Biochemist: The target is an ArsR family transcriptional regulator from Aeropyrum: MGSTPDSIAGKEEGIVEEEGVMYVRGYRHIAKVAHALANETRTRIIELLADGPKTLDELSEVLGQSKANISSQIRKLEEIGIVVPRYQPGDRGIRKTVELRARRIVLMLE

The starting nanobody, numbered sequentially, is: QVQLVESGGGLVQVGGSLRLSCVVSGSTFSDNPIGWYRQAPGKRREMVADINRYGVAIYAGSVKGRFTISRDNAKKTSYLQMNNVKPEDTGVYYCRLFASGSYWGQGTQVTVSS

Structural biologist: Every structure and binding effect here comes from prediction, not laboratory measurement.

Biochemist: The first round changes the binder with Ile58→Leu and Ser100→Phe. Is that an improvement or a regression?

Structural biologist: A predicted regression, so the start remains the running best. Ile58 in CDR2 rests against target Ile15, Gly81 and Arg101, while Ser100 in CDR3 grazes target Tyr87. The variant cannot be placed reliably, and neither change can be blamed alone.

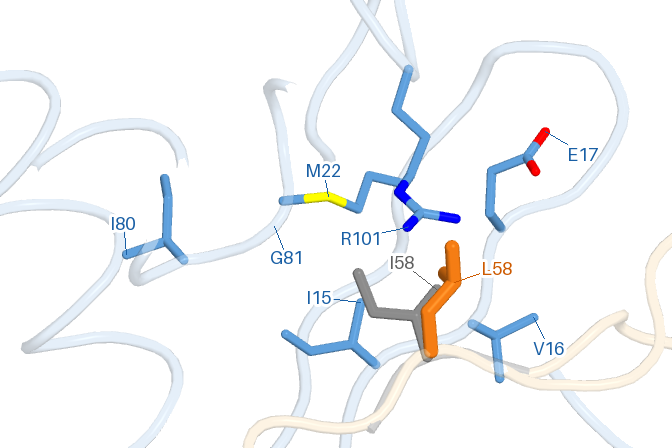
Ile58→Leu, overlaid on the earlier pose near target Ile15, Gly81 and Arg101, with the old side chain gray, the new orange and target residues blue. The close-ups each come from a single predicted structure, whose polar contacts are dashed; the text follows the consensus of the predictions, so the two can differ.

Biochemist: Give me a call on Asn32→Tyr with Tyr54→Trp: keep, cut or indifferent?

Structural biologist: Keep both; predicted binding improves. In CDR1, Asn32 has no steady partner, whereas tyrosine brushes target Tyr87. In CDR2, Tyr54 meets only target Glu79, whereas tryptophan also covers Arg75 and Glu78 on that helix. Binder Asn52 gains a hydrogen bond to target Glu79, and binder Gly61 loses one to target Ser7. Broader aromatic packing may help, though the contributions are not separated.

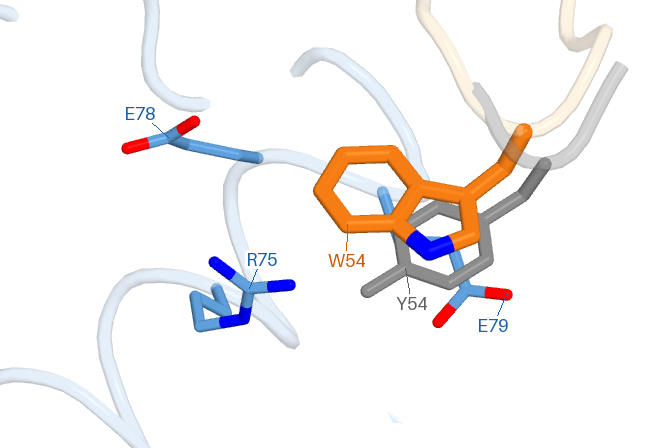
Tyr54→Trp beside target Arg75, Glu78 and Glu79.

Biochemist: Does Trp54→Ile make a better or a worse binder?

Structural biologist: A far worse one in the prediction, so tryptophan stays. No dependable bound arrangement emerges. Isoleucine is hydrophobic but probably too compact to replace a flat ring spanning three long target side chains.

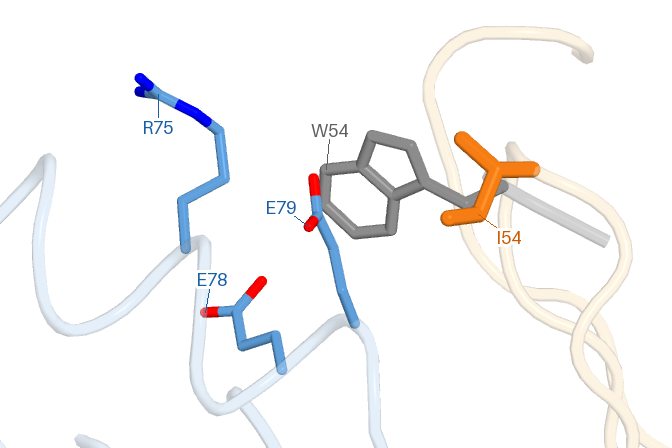
Trp54→Ile beside target Arg75, Glu78 and Glu79.

Biochemist: Is binding diminished by Ser100→Val?

Structural biologist: No, it is predicted to be enhanced, and valine joins the running best. Serine only skims target Tyr87 and Ile94; valine nestles against both, plus target Gln88 and Pro89. This largely nonpolar patch seems to prefer methyl groups to a hydroxyl.

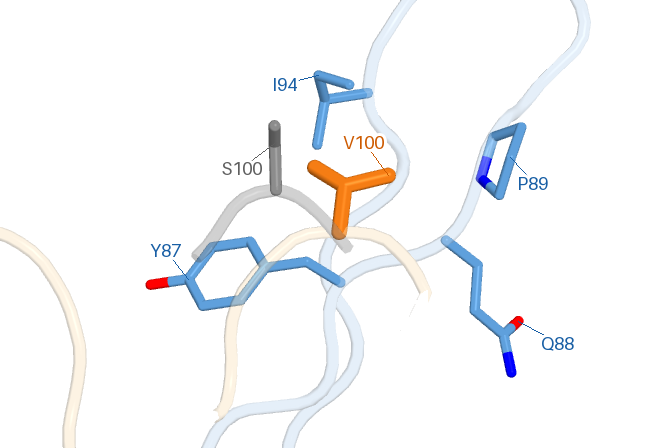
Ser100→Val among target Tyr87, Gln88, Pro89 and Ile94.

Biochemist: True or false: Trp54→Asn weakens the binder.

Structural biologist: True, modelled binding is much weaker, so the change is dropped. Tryptophan lies across target Arg75, Glu78 and Glu79, hydrogen-bonding to the last; asparagine retains only packing against Glu79. A new hydrogen bond from binder Gly61 to target Glu18 apparently cannot offset the lost coverage.

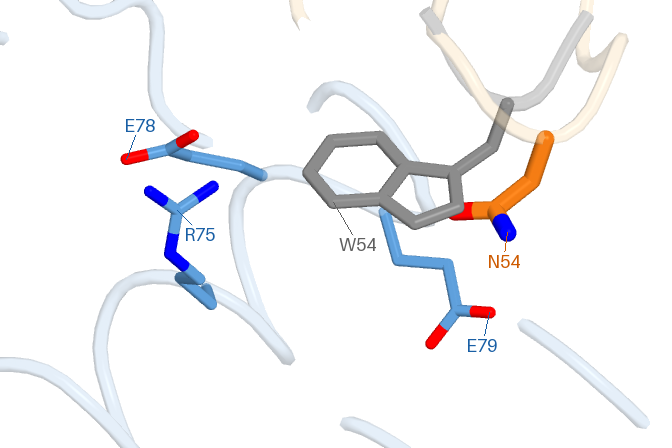
Trp54→Asn beside target Arg75, Glu78 and Glu79.

Biochemist: True or false: Asn52→Asp with Phe98→Leu would cost some binding.

Structural biologist: True, the predicted loss is large, and neither is kept. Asn52 in CDR2 hydrogen-bonds to the backbone of target Glu78 and Glu79, and Phe98 in CDR3 leans on target Val84 and Arg86. The variant finds no convincing placement. Aspartate may be repelled by those glutamates, but this round cannot separate the changes.

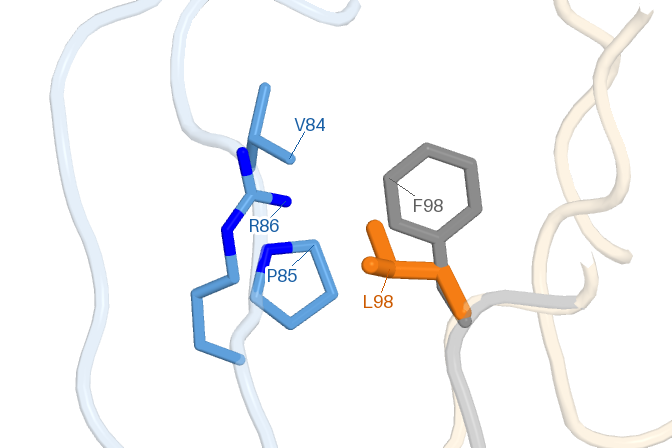
Phe98→Leu, overlaid on the earlier pose near target Val84, Pro85 and Arg86.

Biochemist: Is Phe98→Met an improvement or a regression over the running best?

Structural biologist: Neither; it is predicted to perform on par, so phenylalanine stays. Methionine trades packing against target Val84 and Arg86 for glancing contact with Arg86 and Tyr87. Binder Pro33 and Val100 also lose packing against target Pro85 and Tyr87, respectively. The contacts don't explain why this costs nothing evident.

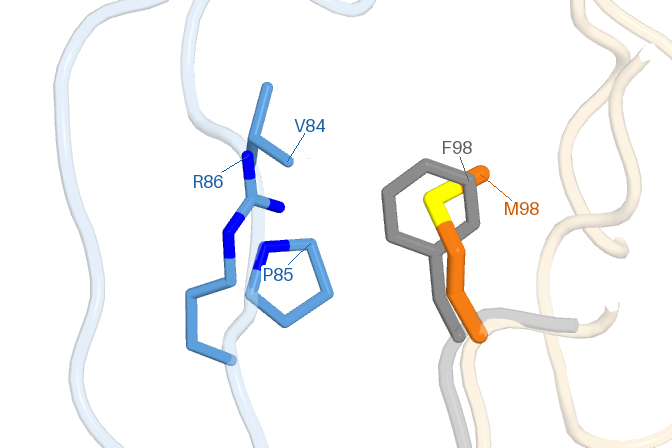
Phe98→Met near target Val84, Pro85 and Arg86.

Biochemist: Your call on Gly101→Asn: keep, cut or indifferent?

Structural biologist: Indifferent; computed binding is flat, and glycine remains. This CDR3 position preserves its backbone hydrogen bond with target Tyr87. Asparagine adds contact with target Pro89, and binder Lys64 forms a salt bridge with target Glu12, without apparent benefit.

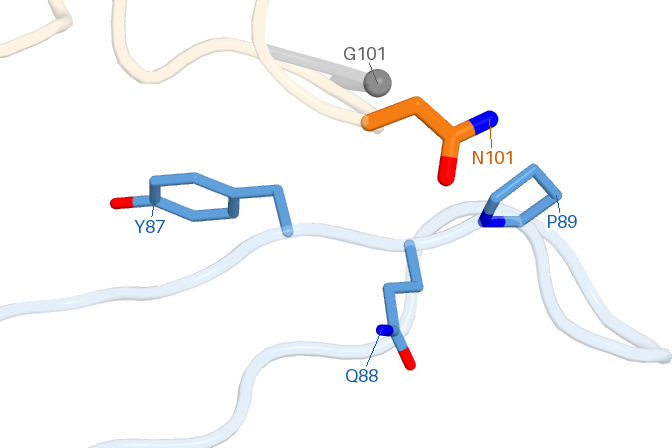
Gly101→Asn alongside target Tyr87, Gln88 and Pro89.

Biochemist: Would Arg96→Lys give a better or a worse binder?

Structural biologist: A better one by prediction, so lysine carries forward. Arg96 in CDR3 sits near target Arg86, positive against positive, while the shorter lysine makes no consistent target contact here. Eased repulsion is a plausible reason.

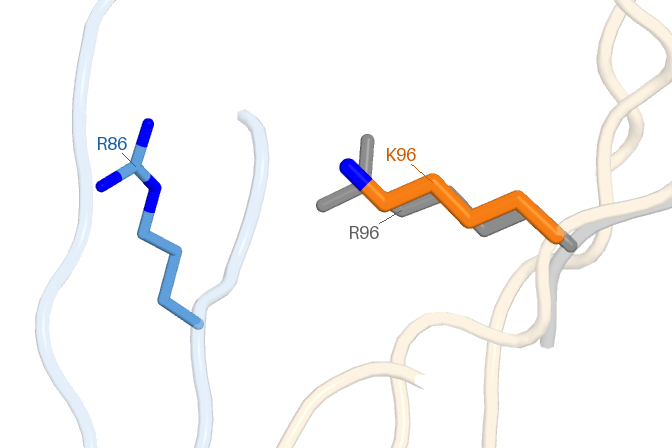
Arg96→Lys with target Arg86.

Biochemist: Is binding diminished in the Gly101→Ile variant?

Structural biologist: Yes, sharply in the prediction, so glycine stays. The backbone hydrogen bond with target Tyr87 gives way to a faint touch, and binder Arg53 nears the like-charged target Arg75. Since asparagine is tolerated, the trouble may be isoleucine's branching right beside the backbone.

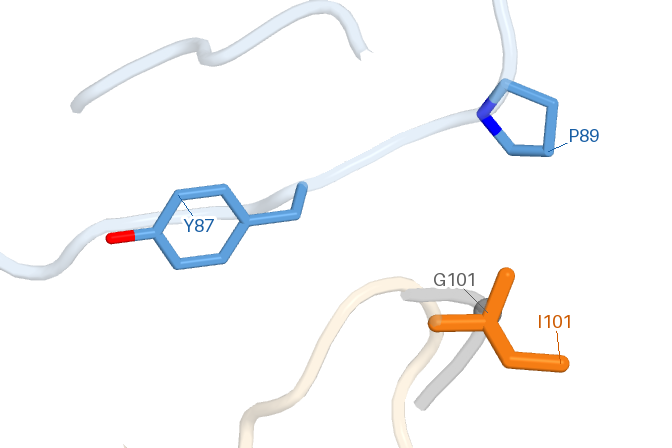
Gly101→Ile alongside target Tyr87 and Pro89.

Biochemist: True or false: Asp50→Met makes a weaker binder.

Structural biologist: True, it is expected to be far weaker and is discarded. Asp50 in CDR2 forms a salt bridge with target Arg101, which neutral methionine cannot do. The variant's placement becomes uncertain, suggesting that this charge pair anchors the interface.

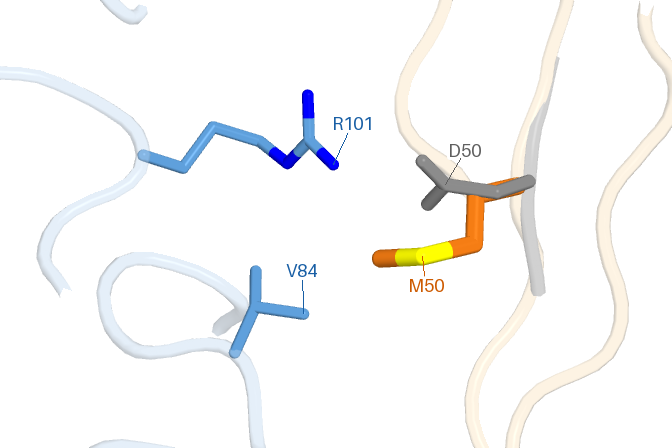
Asp50→Met near target Val84 and Arg101.

Biochemist: True or false: Tyr32→Phe with Ala99→Val would cost binding.

Structural biologist: True, much of the predicted binding is lost, so neither carries forward. Either ring at position 32 sits against target Tyr87, and either residue at 99, in CDR3, just grazes it. These contacts don't explain the loss; the missing hydroxyl, the added bulk or both could matter.

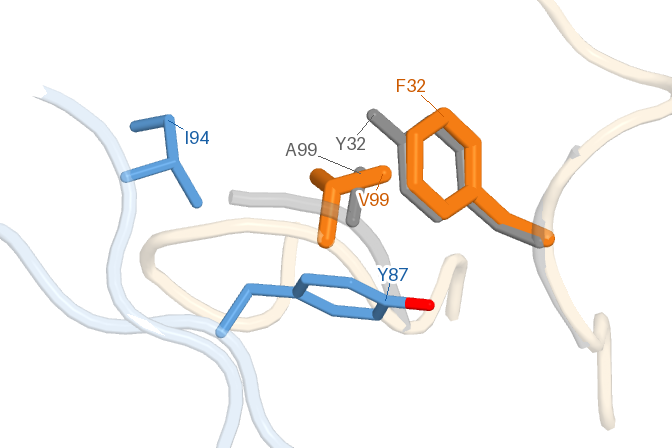
Tyr32→Phe and Ala99→Val near target Tyr87 and Ile94.

Biochemist: Is Phe98→Leu alone an improvement or a regression?

Structural biologist: Neither; modelled binding is comparable, and the running best stands. Phenylalanine now only brushes target Tyr87, and leucine lightly meets target Val84, Pro85 and Tyr87. Binder Arg53 approaches target Arg75, and binder Ile58 slips off target Glu17, without clear cost. This points toward Asn52→Asp as the problem in the earlier pair, although the background has since changed.

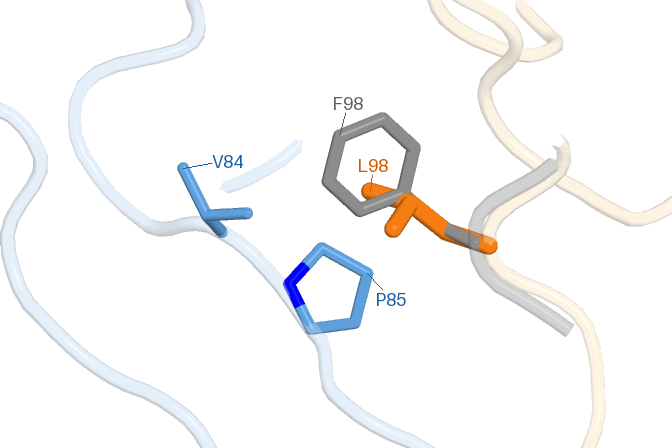
Phe98→Leu near target Val84 and Pro85.

Biochemist: Keep, cut or indifferent on Asn52→Gln?

Structural biologist: Cut; predicted binding worsens greatly. Hydrogen bonds to the backbone of target Glu78 and Glu79 disappear, leaving slight contact with them and target Arg101. Binder Arg53 and Ile58 shift as in the previous round, and binder Lys64 pairs with target Glu12. Glutamine offers the same amide, so its extra length probably spoils the geometry.

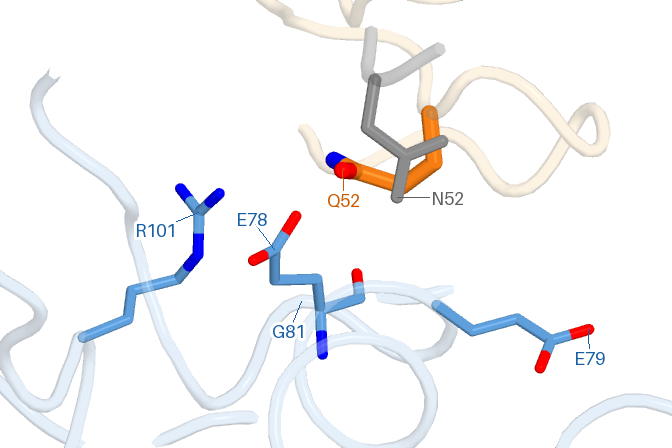
Asn52→Gln among target Glu78, Glu79, Gly81 and Arg101.

Biochemist: Do Pro33→Leu and Phe98→Ile together make a better or a worse binder?

Structural biologist: A better binder, as modelled, and both are kept. Pro33 in CDR1 presses against target Pro85, whereas leucine merely skims target Val84. Isoleucine extends position 98's light contact from target Tyr87 to the whole stretch from Val84 to Tyr87. Such faint contacts neither explain the gain nor assign credit.

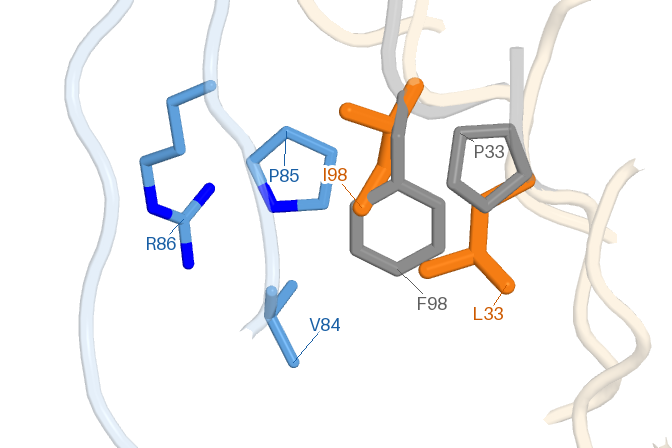
Pro33→Leu and Phe98→Ile near target Val84, Pro85 and Arg86.

Biochemist: Does Ile58→Met diminish binding?

Structural biologist: Yes, the predicted drop is large, so isoleucine stays. Methionine retains contact with target Ile15, Glu17, Gly81 and Arg101 and even adds target Met22, so lost contacts are not the explanation. Perhaps the stiffer, branched isoleucine fits better.

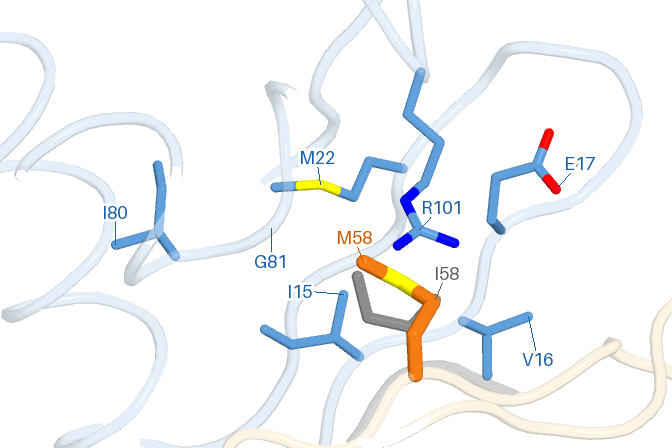
Ile58→Met among target Ile15, Glu17, Met22, Gly81 and Arg101.

Biochemist: Which design is best overall?

Structural biologist: The one carrying Asn32→Tyr, Pro33→Leu, Tyr54→Trp, Arg96→Lys, Phe98→Ile and Ser100→Val. It has a confidently modelled interface and is predicted to bind far better than the start: QVQLVESGGGLVQVGGSLRLSCVVSGSTFSDYLIGWYRQAPGKRREMVADINRWGVAIYAGSVKGRFTISRDNAKKTSYLQMNNVKPEDTGVYYCKLIAVGSYWGQGTQVTVSS

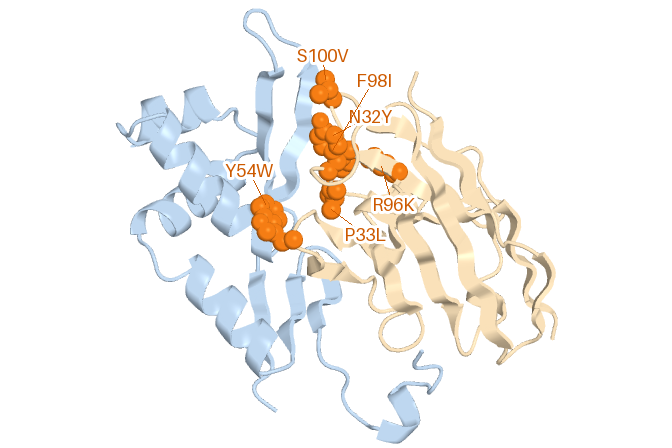
The final complex, with the target pale blue, the binder pale orange and side chains that differ from the start as orange spheres.

Biochemist: What does this target want from a binder?

Structural biologist: In CDR2, the predictions favor a negative Asp50 facing target Arg101, the short amide of Asn52 reaching the target helix's backbone, a broad Trp54 ring across that helix, and Ile58 against target Ile15 and Gly81. Backbone hydrogen bonds join binder Tyr59 to target Ile15 and Glu17, and binder Gly101 to target Tyr87, while framework Lys64 contacts target Glu13, Gly14 and Val16.

They also favor a small hydrophobic Val100 by target Pro89 and Ile94, and the best design sets Tyr32 against target Tyr87. Binder position 98 accepts several hydrophobic side chains. Lysine is preferred to arginine at 96, although in the final model it still lies near target Arg86, as binder Arg53 does near target Arg75.

On the binder, the predictions argue against replacing the acid at 50, lengthening the amide at 52, shrinking the ring at 54, or placing methionine at 58 or isoleucine at 101.